# Mutating a minibinder against the cytochrome bc1 Rieske subunit

The target was the Rieske iron-sulfur subunit of a bacterial cytochrome bc1 complex.

Target sequence: MPERPTTPSAPSRRTVLGLAGAGSTAALTACAADAPPSTGGGPAPAASGPVDAGALEDLPVGSAVKFDRDDVQAVVSRPDPDTVVAFSPVCPHQGCMVAPQEELYVCPCHSSQFDLTTGEVLAGPAESGLEPYPASVADGRILLG

Starting binder sequence: GYYYYFYYYYNYYIYQYYKRKIENLLKNGPGSPEYRAYYKRLKKRFKKYYKKYKKYKKKFKKFFKKPPSFEEFKYYYRYYHQ

Predicted starting complex, target first:
Amino acid sequence: MPERPTTPSAPSRRTVLGLAGAGSTAALTACAADAPPSTGGGPAPAASGPVDAGALEDLPVGSAVKFDRDDVQAVVSRPDPDTVVAFSPVCPHQGCMVAPQEELYVCPCHSSQFDLTTGEVLAGPAESGLEPYPASVADGRILLG
Amino acid sequence: GYYYYFYYYYNYYIYQYYKRKIENLLKNGPGSPEYRAYYKRLKKRFKKYYKKYKKYKKKFKKFFKKPPSFEEFKYYYRYYHQ
Repeated sequence: MPERPTTPSAPSRRTVLGLAGAGSTAALTACAADAPPSTGGGPAPAASGPVDAGALEDLPVGSAVKFDRDDVQAVVSRPDPDTVVAFSPVCPHQGCMVAPQEELYVCPCHSSQFDLTTGEVLAGPAESGLEPYPASVADGRILLG
Repeated sequence: GYYYYFYYYYNYYIYQYYKRKIENLLKNGPGSPEYRAYYKRLKKRFKKYYKKYKKYKKKFKKFFKKPPSFEEFKYYYRYYHQ
């Protein structure tokens, strides 16, 4: 059984440090401690909104890309100049990850092929289409989630 | 037998996909350069898979007068690739 170390993922928030005070200088208003980059240091803030997957202009119309970053896995196509459509890359046959090839999504394990726009099976052993994944365009950026 | 069967239907459904994409693109009017490049790629893919379909159709017709249905194709595909 694989074992995973517990990684720290909680945001650190400590406003501490007020005070390892040696010497009790008076009038130390607790301004803070200018305090140390206290608890918030280090980890990037957890993003709770959509992930920025890149510039729309970098994805030609009719083309698709695979995105696998920031705990998001998706395949994204641009069927029209202002529209993107995304799906989970998980092939419903046996869970292999599809990738774009020749204006199709292709599963490398058993060659199921899927429509870039609808996610429907075109050929191969898969019996259902790819699961939709939320995607949109804002300010010229592709947003996933 | 089953080899030609598989590739006949595989290429049939793939070239039909490109044909539909081309037809949709032409209906909506390719007004911008972005669509022009896409149209060229679709034509290239269509020609590739239509040529393969014709090749396997010729070999397949030696054995069958009628192609099987899509459901029969999916059955043979799963059998062939198990």

All structures and binding outcomes described here were predicted by computation, and none was measured.

## 1. R41H, Y77S, H81T

Following R41H, Y77S and H81T, the target was predicted to be bound far worse than by the starting sequence, which remained the working design. In binder helix 2, R41 had formed a salt bridge with target E103 and hydrogen bonds to S63 and the V61 backbone. In helix 3, Y77 had rested on target G124 and P125, while binder loop residue H81 only grazed target H110. The mutant could not be placed reliably, perhaps partly because histidine lacks arginine's reach and dependable charge.

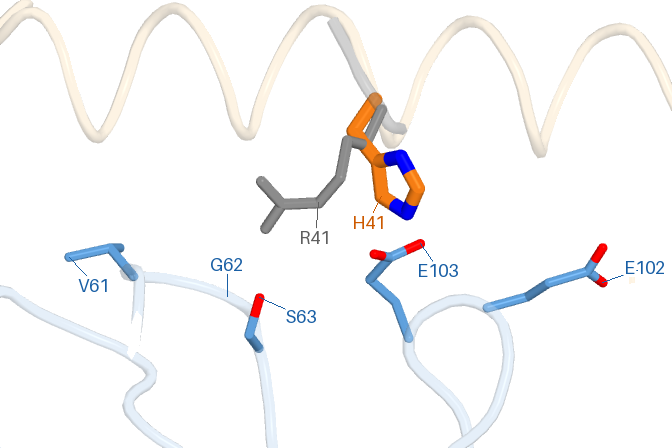
R41H on the earlier pose near target V61, S63 and E103, with the old side chain gray, the new one orange and target residues blue. In every panel, a dashed line is a polar contact in that particular model; some don't hold up in repeat predictions, and the text doesn't count them.

## 2. Y17W, R45H

Y17W with R45H was computed to be strongly unfavorable for binding and was dropped. Y17, in binder helix 1, had lain against target L104, D115 and L122 and hydrogen-bonded to the E103 backbone. Binder R45 had paired with the charge of target E103. No trustworthy complex emerged. Tryptophan's bulk may have fitted poorly, but the two effects could not be separated.

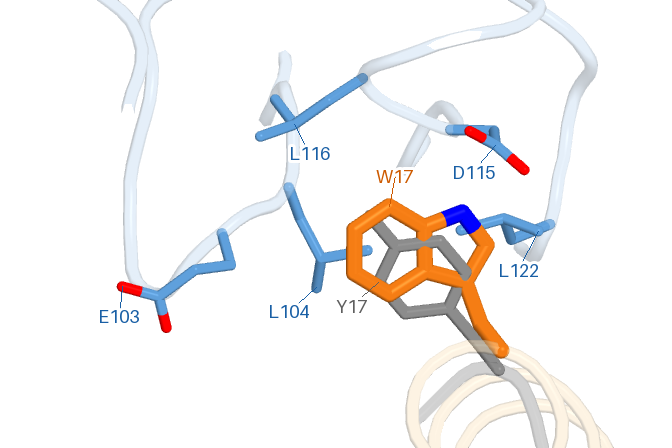
Y17W on the earlier pose, with target E103, L104, D115 and L122.

## 3. Y18D, K74N

The Y18D and K74N changes hurt predicted binding badly and were not kept. Y18, in binder helix 1, had covered target L104 and hydrogen-bonded to the E102 backbone, whereas binder K74 scarcely reached target G124. The new pose was uncertain, but aspartate would plausibly have removed nonpolar cover and put a negative charge beside the target's E102 and E103.

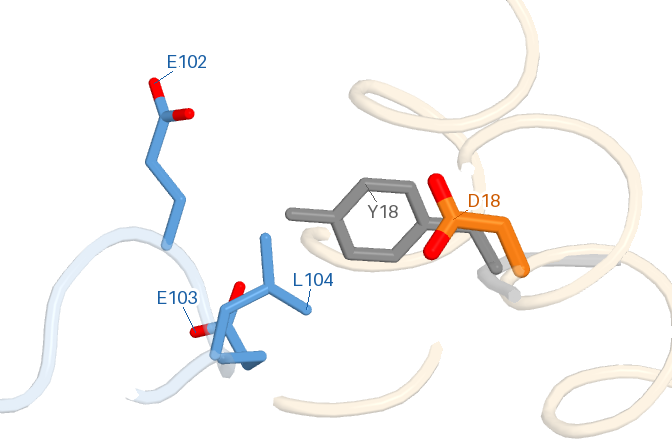
Y18D on the earlier pose, beside target E102, E103 and L104.

## 4. Y17R, Y18F

Against the working design, Y17R with Y18F likely lost on binding, as modelled, and was set aside. Binder R17 formed salt bridges with target D115 and E120 but left L104. Binder F18 still met target L104 but had no hydroxyl for the E102 backbone. The pose shifted, and binder I14 lost target L104 and Q113. The new charge pairs apparently did not make up for the lost packing and hydrogen bonds.

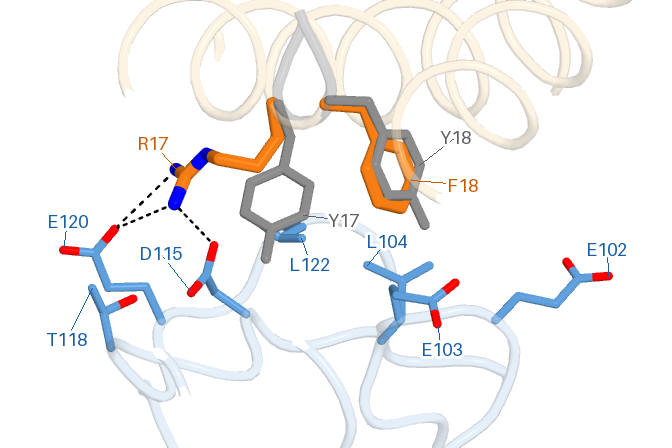
Y17R and Y18F on the new pose, with target E102, L104, D115, E120 and L122.

## 5. I14N, E34R

The mutation set I14N and E34R fell far short of the working design in the prediction and was discarded. I14, in binder helix 1, had nestled against target L104, Q113 and A123, and E34 in helix 2 had touched target V61. A polar asparagine on that largely nonpolar patch around L104 was a reasonable suspect, although there was no dependable structure to check.

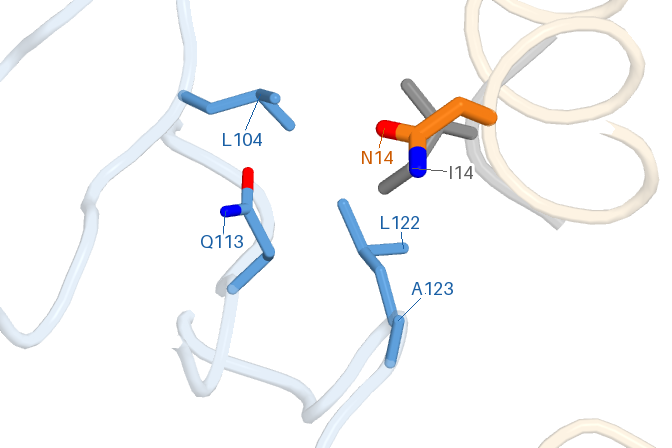
I14N on the earlier pose, among target L104, Q113, L122 and A123.

## 6. Y10D, N28K

Following Y10D and N28K, both in helix 1, the target was predicted to be bound better, and this mutant became the working design. Binder Y10 had hydrogen-bonded to target Q113. D10 instead bonded to the target G124 backbone while keeping contact with A123. Binder K28 formed a salt bridge with target D80, where asparagine had made no lasting contact.

As the pose shifted, binder I14 reached target L122, and binder K74 bonded to the target backbone at G124 and A126. Binder Y77 lost its bond to target H110. The gain may have owed as much to this repositioning as to either new contact.

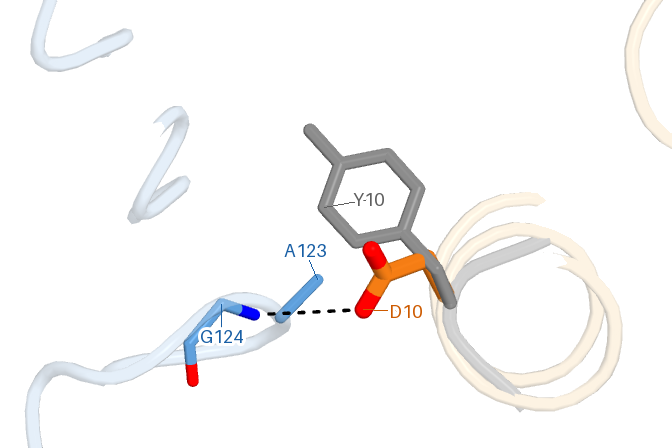
Y10D on the new pose, with target A123 and G124.

## 7. Y5W, Y17R, F63E

Y5W, Y17R and F63E together were highly unfavorable for modelled binding and were rejected. The mutant had no convincing placement. Of the three binder residues replaced, only Y17 had steadily engaged the target, at E103, L104, D115 and L122. Together with mutants 2 and 4, this suggested that tyrosine's size and flat ring suited the site.

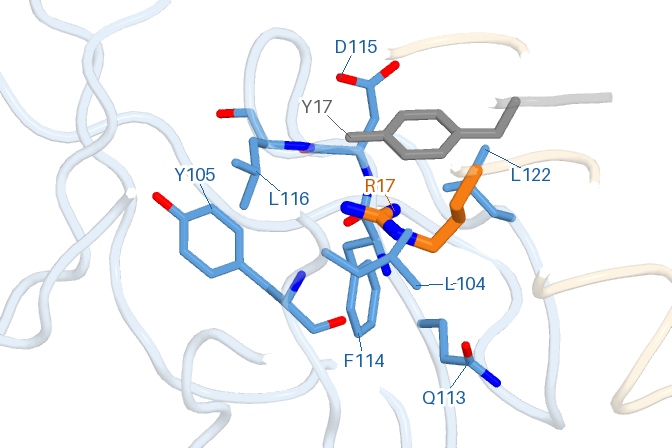
Y17R on the earlier pose, near target L104, D115 and L122.

## 8. K21Q, Y35D

The K21Q and Y35D changes sharply weakened predicted binding, so the working design stood. Binder K21, in helix 1, had paired with target D115 and bonded to T117. Binder Y35, in helix 2, had leaned on target V61 and P81 and bonded to D80. The complex was too uncertain to read, but glutamine removed a complementary charge, and the new aspartate may have repelled target D80.

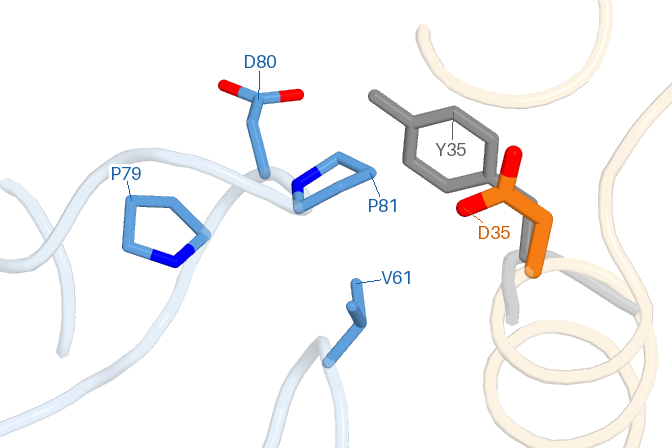
Y35D on the earlier pose, with target V61, P79, D80 and P81.

## 9. R45N, Y49R, F73Y

Against the working design, R45N, Y49R and F73Y likely won on binding in the prediction, and all three were carried forward. In binder helix 2, N45 traded a salt bridge with target E103 for hydrogen bonds to E103 and the E102 backbone. Binder R49 replaced a hydrogen bond to target E102 with a salt bridge and also bonded to Q113.

In helix 3, binder Y73 met target A123 and bonded to the G124 backbone, where phenylalanine had made no stable contact. The pose moved, and binder D10 gave up its own bond to target G124. Better-placed polar groups probably helped, though no single mutation could be credited.

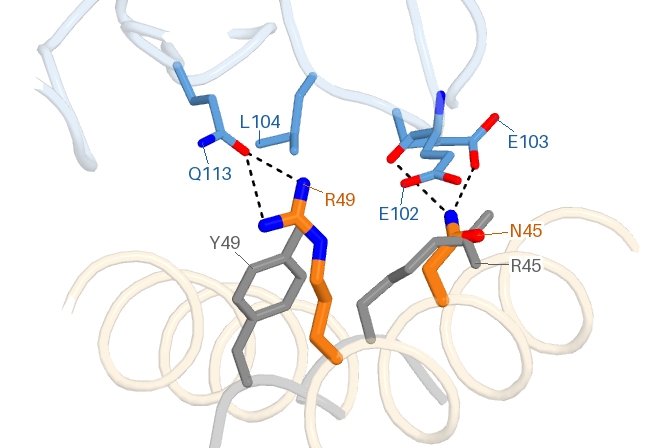
R45N and Y49R, with target E102, E103, L104 and Q113.

## 10. Y38L, F63Y

The set Y38L and F63Y, both in helix 2, roughly matched the working design in computed binding and was not adopted. Binder L38 kept target V61 and G62 but lost E103, while binder Y63 touched target M1. The salt bridge from binder R49 to target E102 also disappeared. Leucine seemed to offer enough nonpolar surface to stand in for the ring.

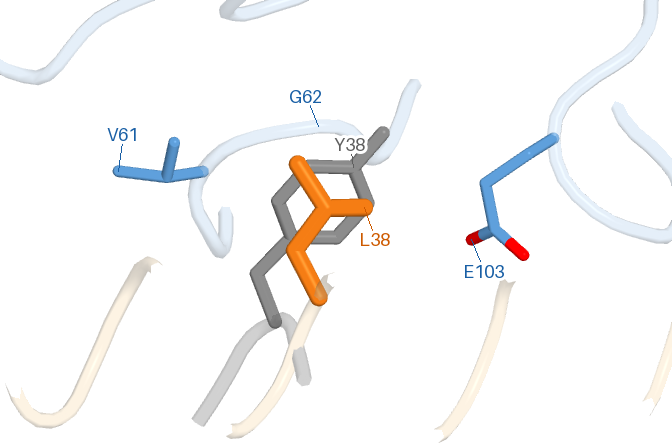
Y38L, with target V61, G62 and E103.

## 11. D10R, I14L, R49Y

Following D10R, I14L and R49Y, the target was expected to be bound far worse, and the mutant was dropped. Binder R10 left target A123 for the S111 backbone. Binder L14 kept target L104 and Q113 but lost L122 and A123, and binder Y49 offered only a hydrogen bond to target E102. In the shifted pose, binder K74 lost its backbone bonds, so a looser hold on the target's 122–126 loop may have contributed.

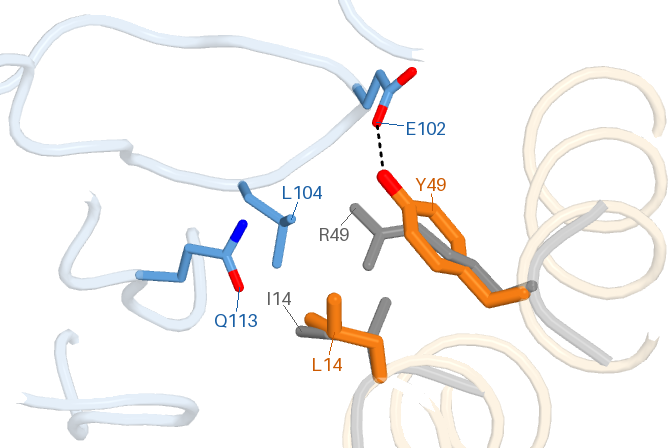
I14L and R49Y on the new pose, with target E102, L104 and Q113.

## 12. Y18A, Y38V, K74R

Y18A, Y38V and K74R were predicted to be very unfavorable together and were not retained. Binder A18 no longer reached target E102 or L104, and binder K21 lost its salt bridge with target D115. Binder V38 still met target V61 and G62, and binder R74 bonded to the target backbone at A126 and E127. Since those two stayed engaged, removal of the Y18 ring seemed the likeliest cause, in keeping with mutant 3.

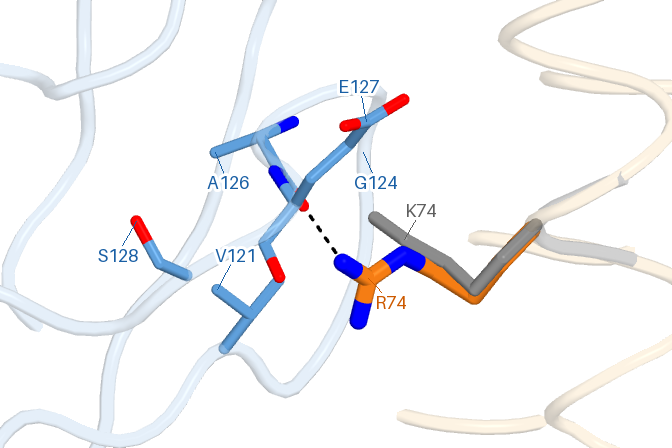
K74R on the new pose, with target V121, G124, A126 and E127.

## 13. K21L, Y38Q, Y73F

The K21L, Y38Q and Y73F changes hurt modelled binding, leaving the working design in place. Uncharged binder L21 could not pair with target D115, and binder Q38 retained only target V61. Without its hydroxyl, binder F73 lost the bond to target G124, and it also left A123. The pose shifted too, and any of these losses could have mattered.

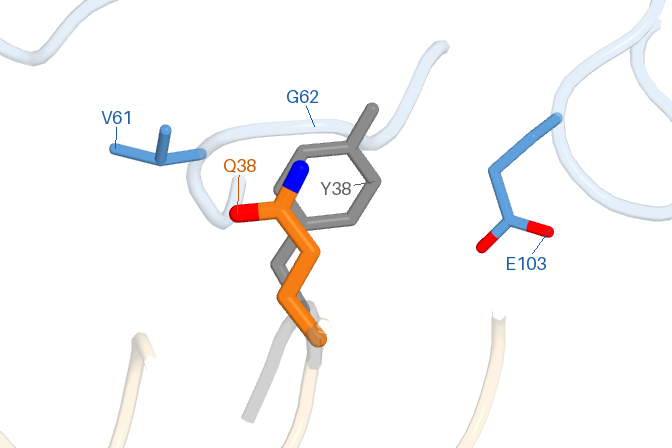
Y38Q, with target V61, G62 and E103.

## 14. K28S, K48H, Y75R

Against the working design, K28S, K48H and Y75R likely tied on predicted binding and were not taken up. The binder shifted and lost the salt bridges from its K28 to target D80 and from its K48 to target E102. Binder position 75 made no steady contact either way. Both bridges therefore appeared dispensable here, which cautioned against crediting mutant 6 to its lysine alone.

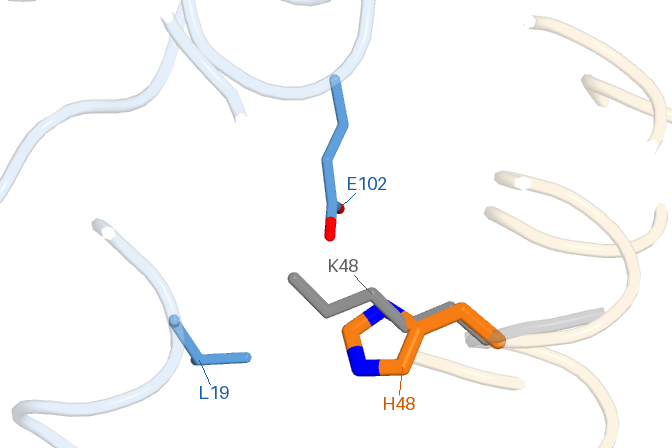
K48H on the new pose, with target L19 and E102.

## 15. F63Y, F64Y

The set F63Y and F64Y was computed to perform about as well as the working design, which was kept. These binder positions, at the end of helix 2 and in the following loop, had no persistent target contact before or after. The added hydroxyls presumably had no partner to engage.

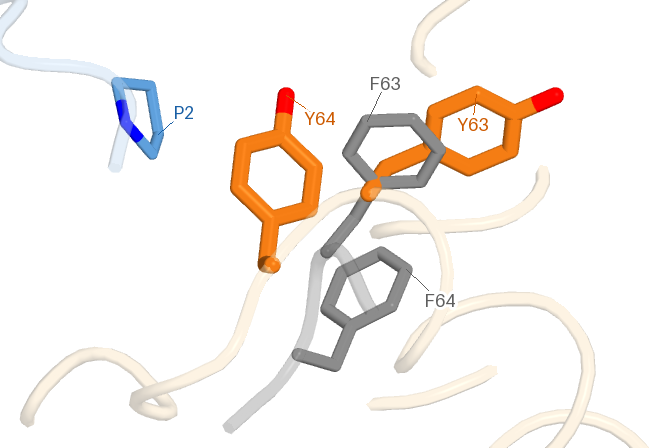
F63Y and F64Y on the new pose, with target P2.

## 16. E34Y, R41Y, Y79K

Following E34Y, R41Y and Y79K, predicted binding was far weaker, and the mutant was discarded. Binder E34 had touched target V61, and binder Y79 had touched target P5. Binder R41 had linked target V61, S63 and E103. No credible pose was found, but tyrosine could not have reproduced the arginine's salt bridge. As in mutant 1, losing that network was a plausible cause.

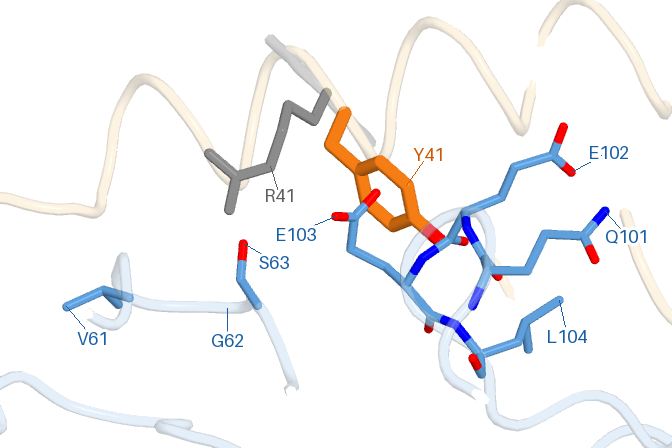
R41Y on the earlier pose, near target V61, S63, E102 and E103.

## 17. L26K, F63Y

The L26K and F63Y changes were about neutral for expected binding and were not carried forward. Neither binder position, in helices 1 and 2 respectively, held a steady target contact in either form, which probably explained the tolerance. Binder E34 merely exchanged target V61 for P81.

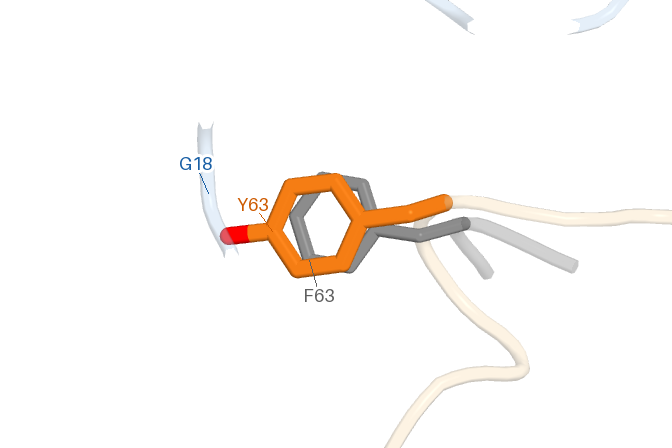
F63Y on the new pose, with target G18.

## 18. Y13L, F64Y

Against the working design, Y13L with F64Y was predicted to be roughly a tie, so nothing was replaced. In binder helix 1, Y13 had only brushed target L122, whereas L13 settled against target A123. Binder Y64 stayed unengaged. As the pose moved, binder Y73 lost its packing with target A123, and binder R78 its packing with target E127. Gains and losses may have cancelled.

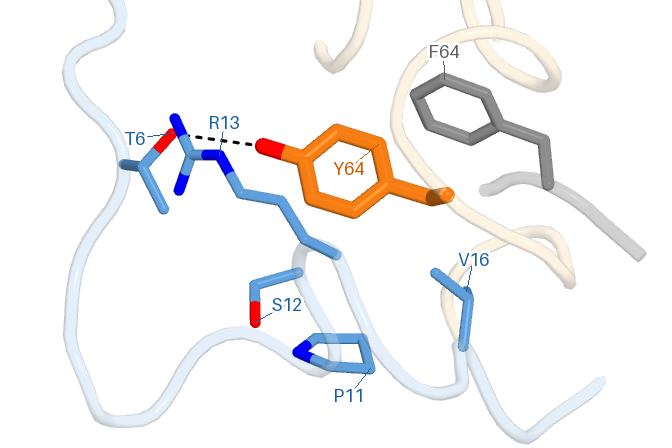
F64Y on the new pose, with target T6, P11, S12, R13 and V16.

## 19. Y13L, F63Y

The set Y13L and F63Y approximately matched the working design in modelled binding and was not adopted. Binder L13 again gained target A123 as binder Y73 lost it, suggesting an exchange of contacts with little net benefit. Binder Y17 moved its hydrogen bond from the target E103 backbone to D115, and binder Y63 found no lasting partner.

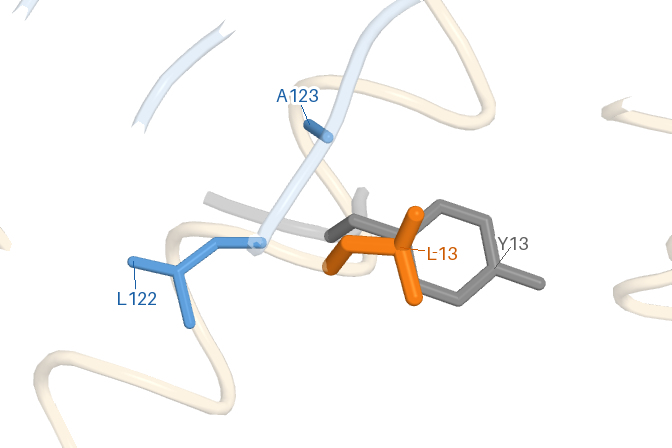
Y13L on the new pose, with target L122 and A123.

## The best design and what the predictions favor

The best design was mutant 9, which carried Y10D, N28K, R45N, Y49R and F73Y. It was predicted to bind far better than the start, and its interface was modelled with confidence.

Final sequence: GYYYYFYYYDNYYIYQYYKRKIENLLKKGPGSPEYRAYYKRLKKNFKKRYKKYKKYKKKFKKFFKKPPSFEEYKYYYRYYHQ

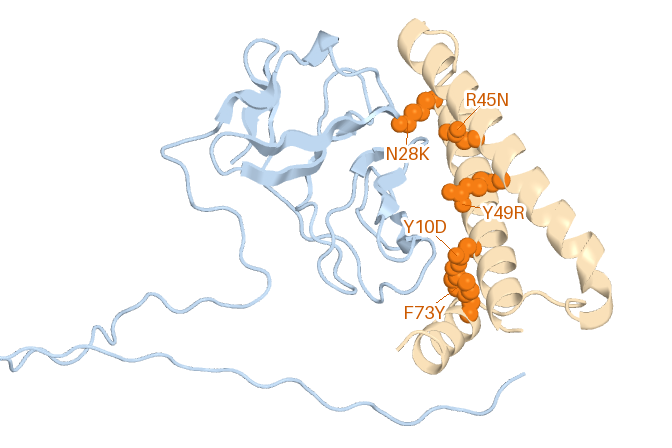
The final complex, with the target pale blue, the binder pale orange and side chains that differ from the start as orange spheres.

Because every mutant combined several mutations, preferences at single positions are inferences. On binder helix 1, the predictions favor isoleucine at 14 and tyrosines at 17 and 18, covering the nonpolar patch of target L104, L122 and A123. They also favor lysine at 21 opposite target D115, and a short aspartate at binder position 10.

On helix 2, they favor Y35 and a sizeable hydrophobic side chain, tyrosine or leucine, at 38, both beside target V61. The target's acidic E102 and E103 are best met by positive charges and hydrogen-bond donors, as binder R41, N45 and R49 provide. On helix 3, they favor donors such as Y73 and K74 for the target backbone at G124 and A126, with binder Y77 over target P125 and binder R78 paired with target E127.

The predictions disfavor replacing binder Y17, Y18 or R41, making position 14 polar, and putting aspartate at 18 or 35 beside the target's acidic residues. Binder positions 13, 26, 28, 48, 63, 64 and 75 each tolerated some change. Extra salt bridges did not ensure better predicted binding, and they seem a poor trade when they cost the packing around target L104.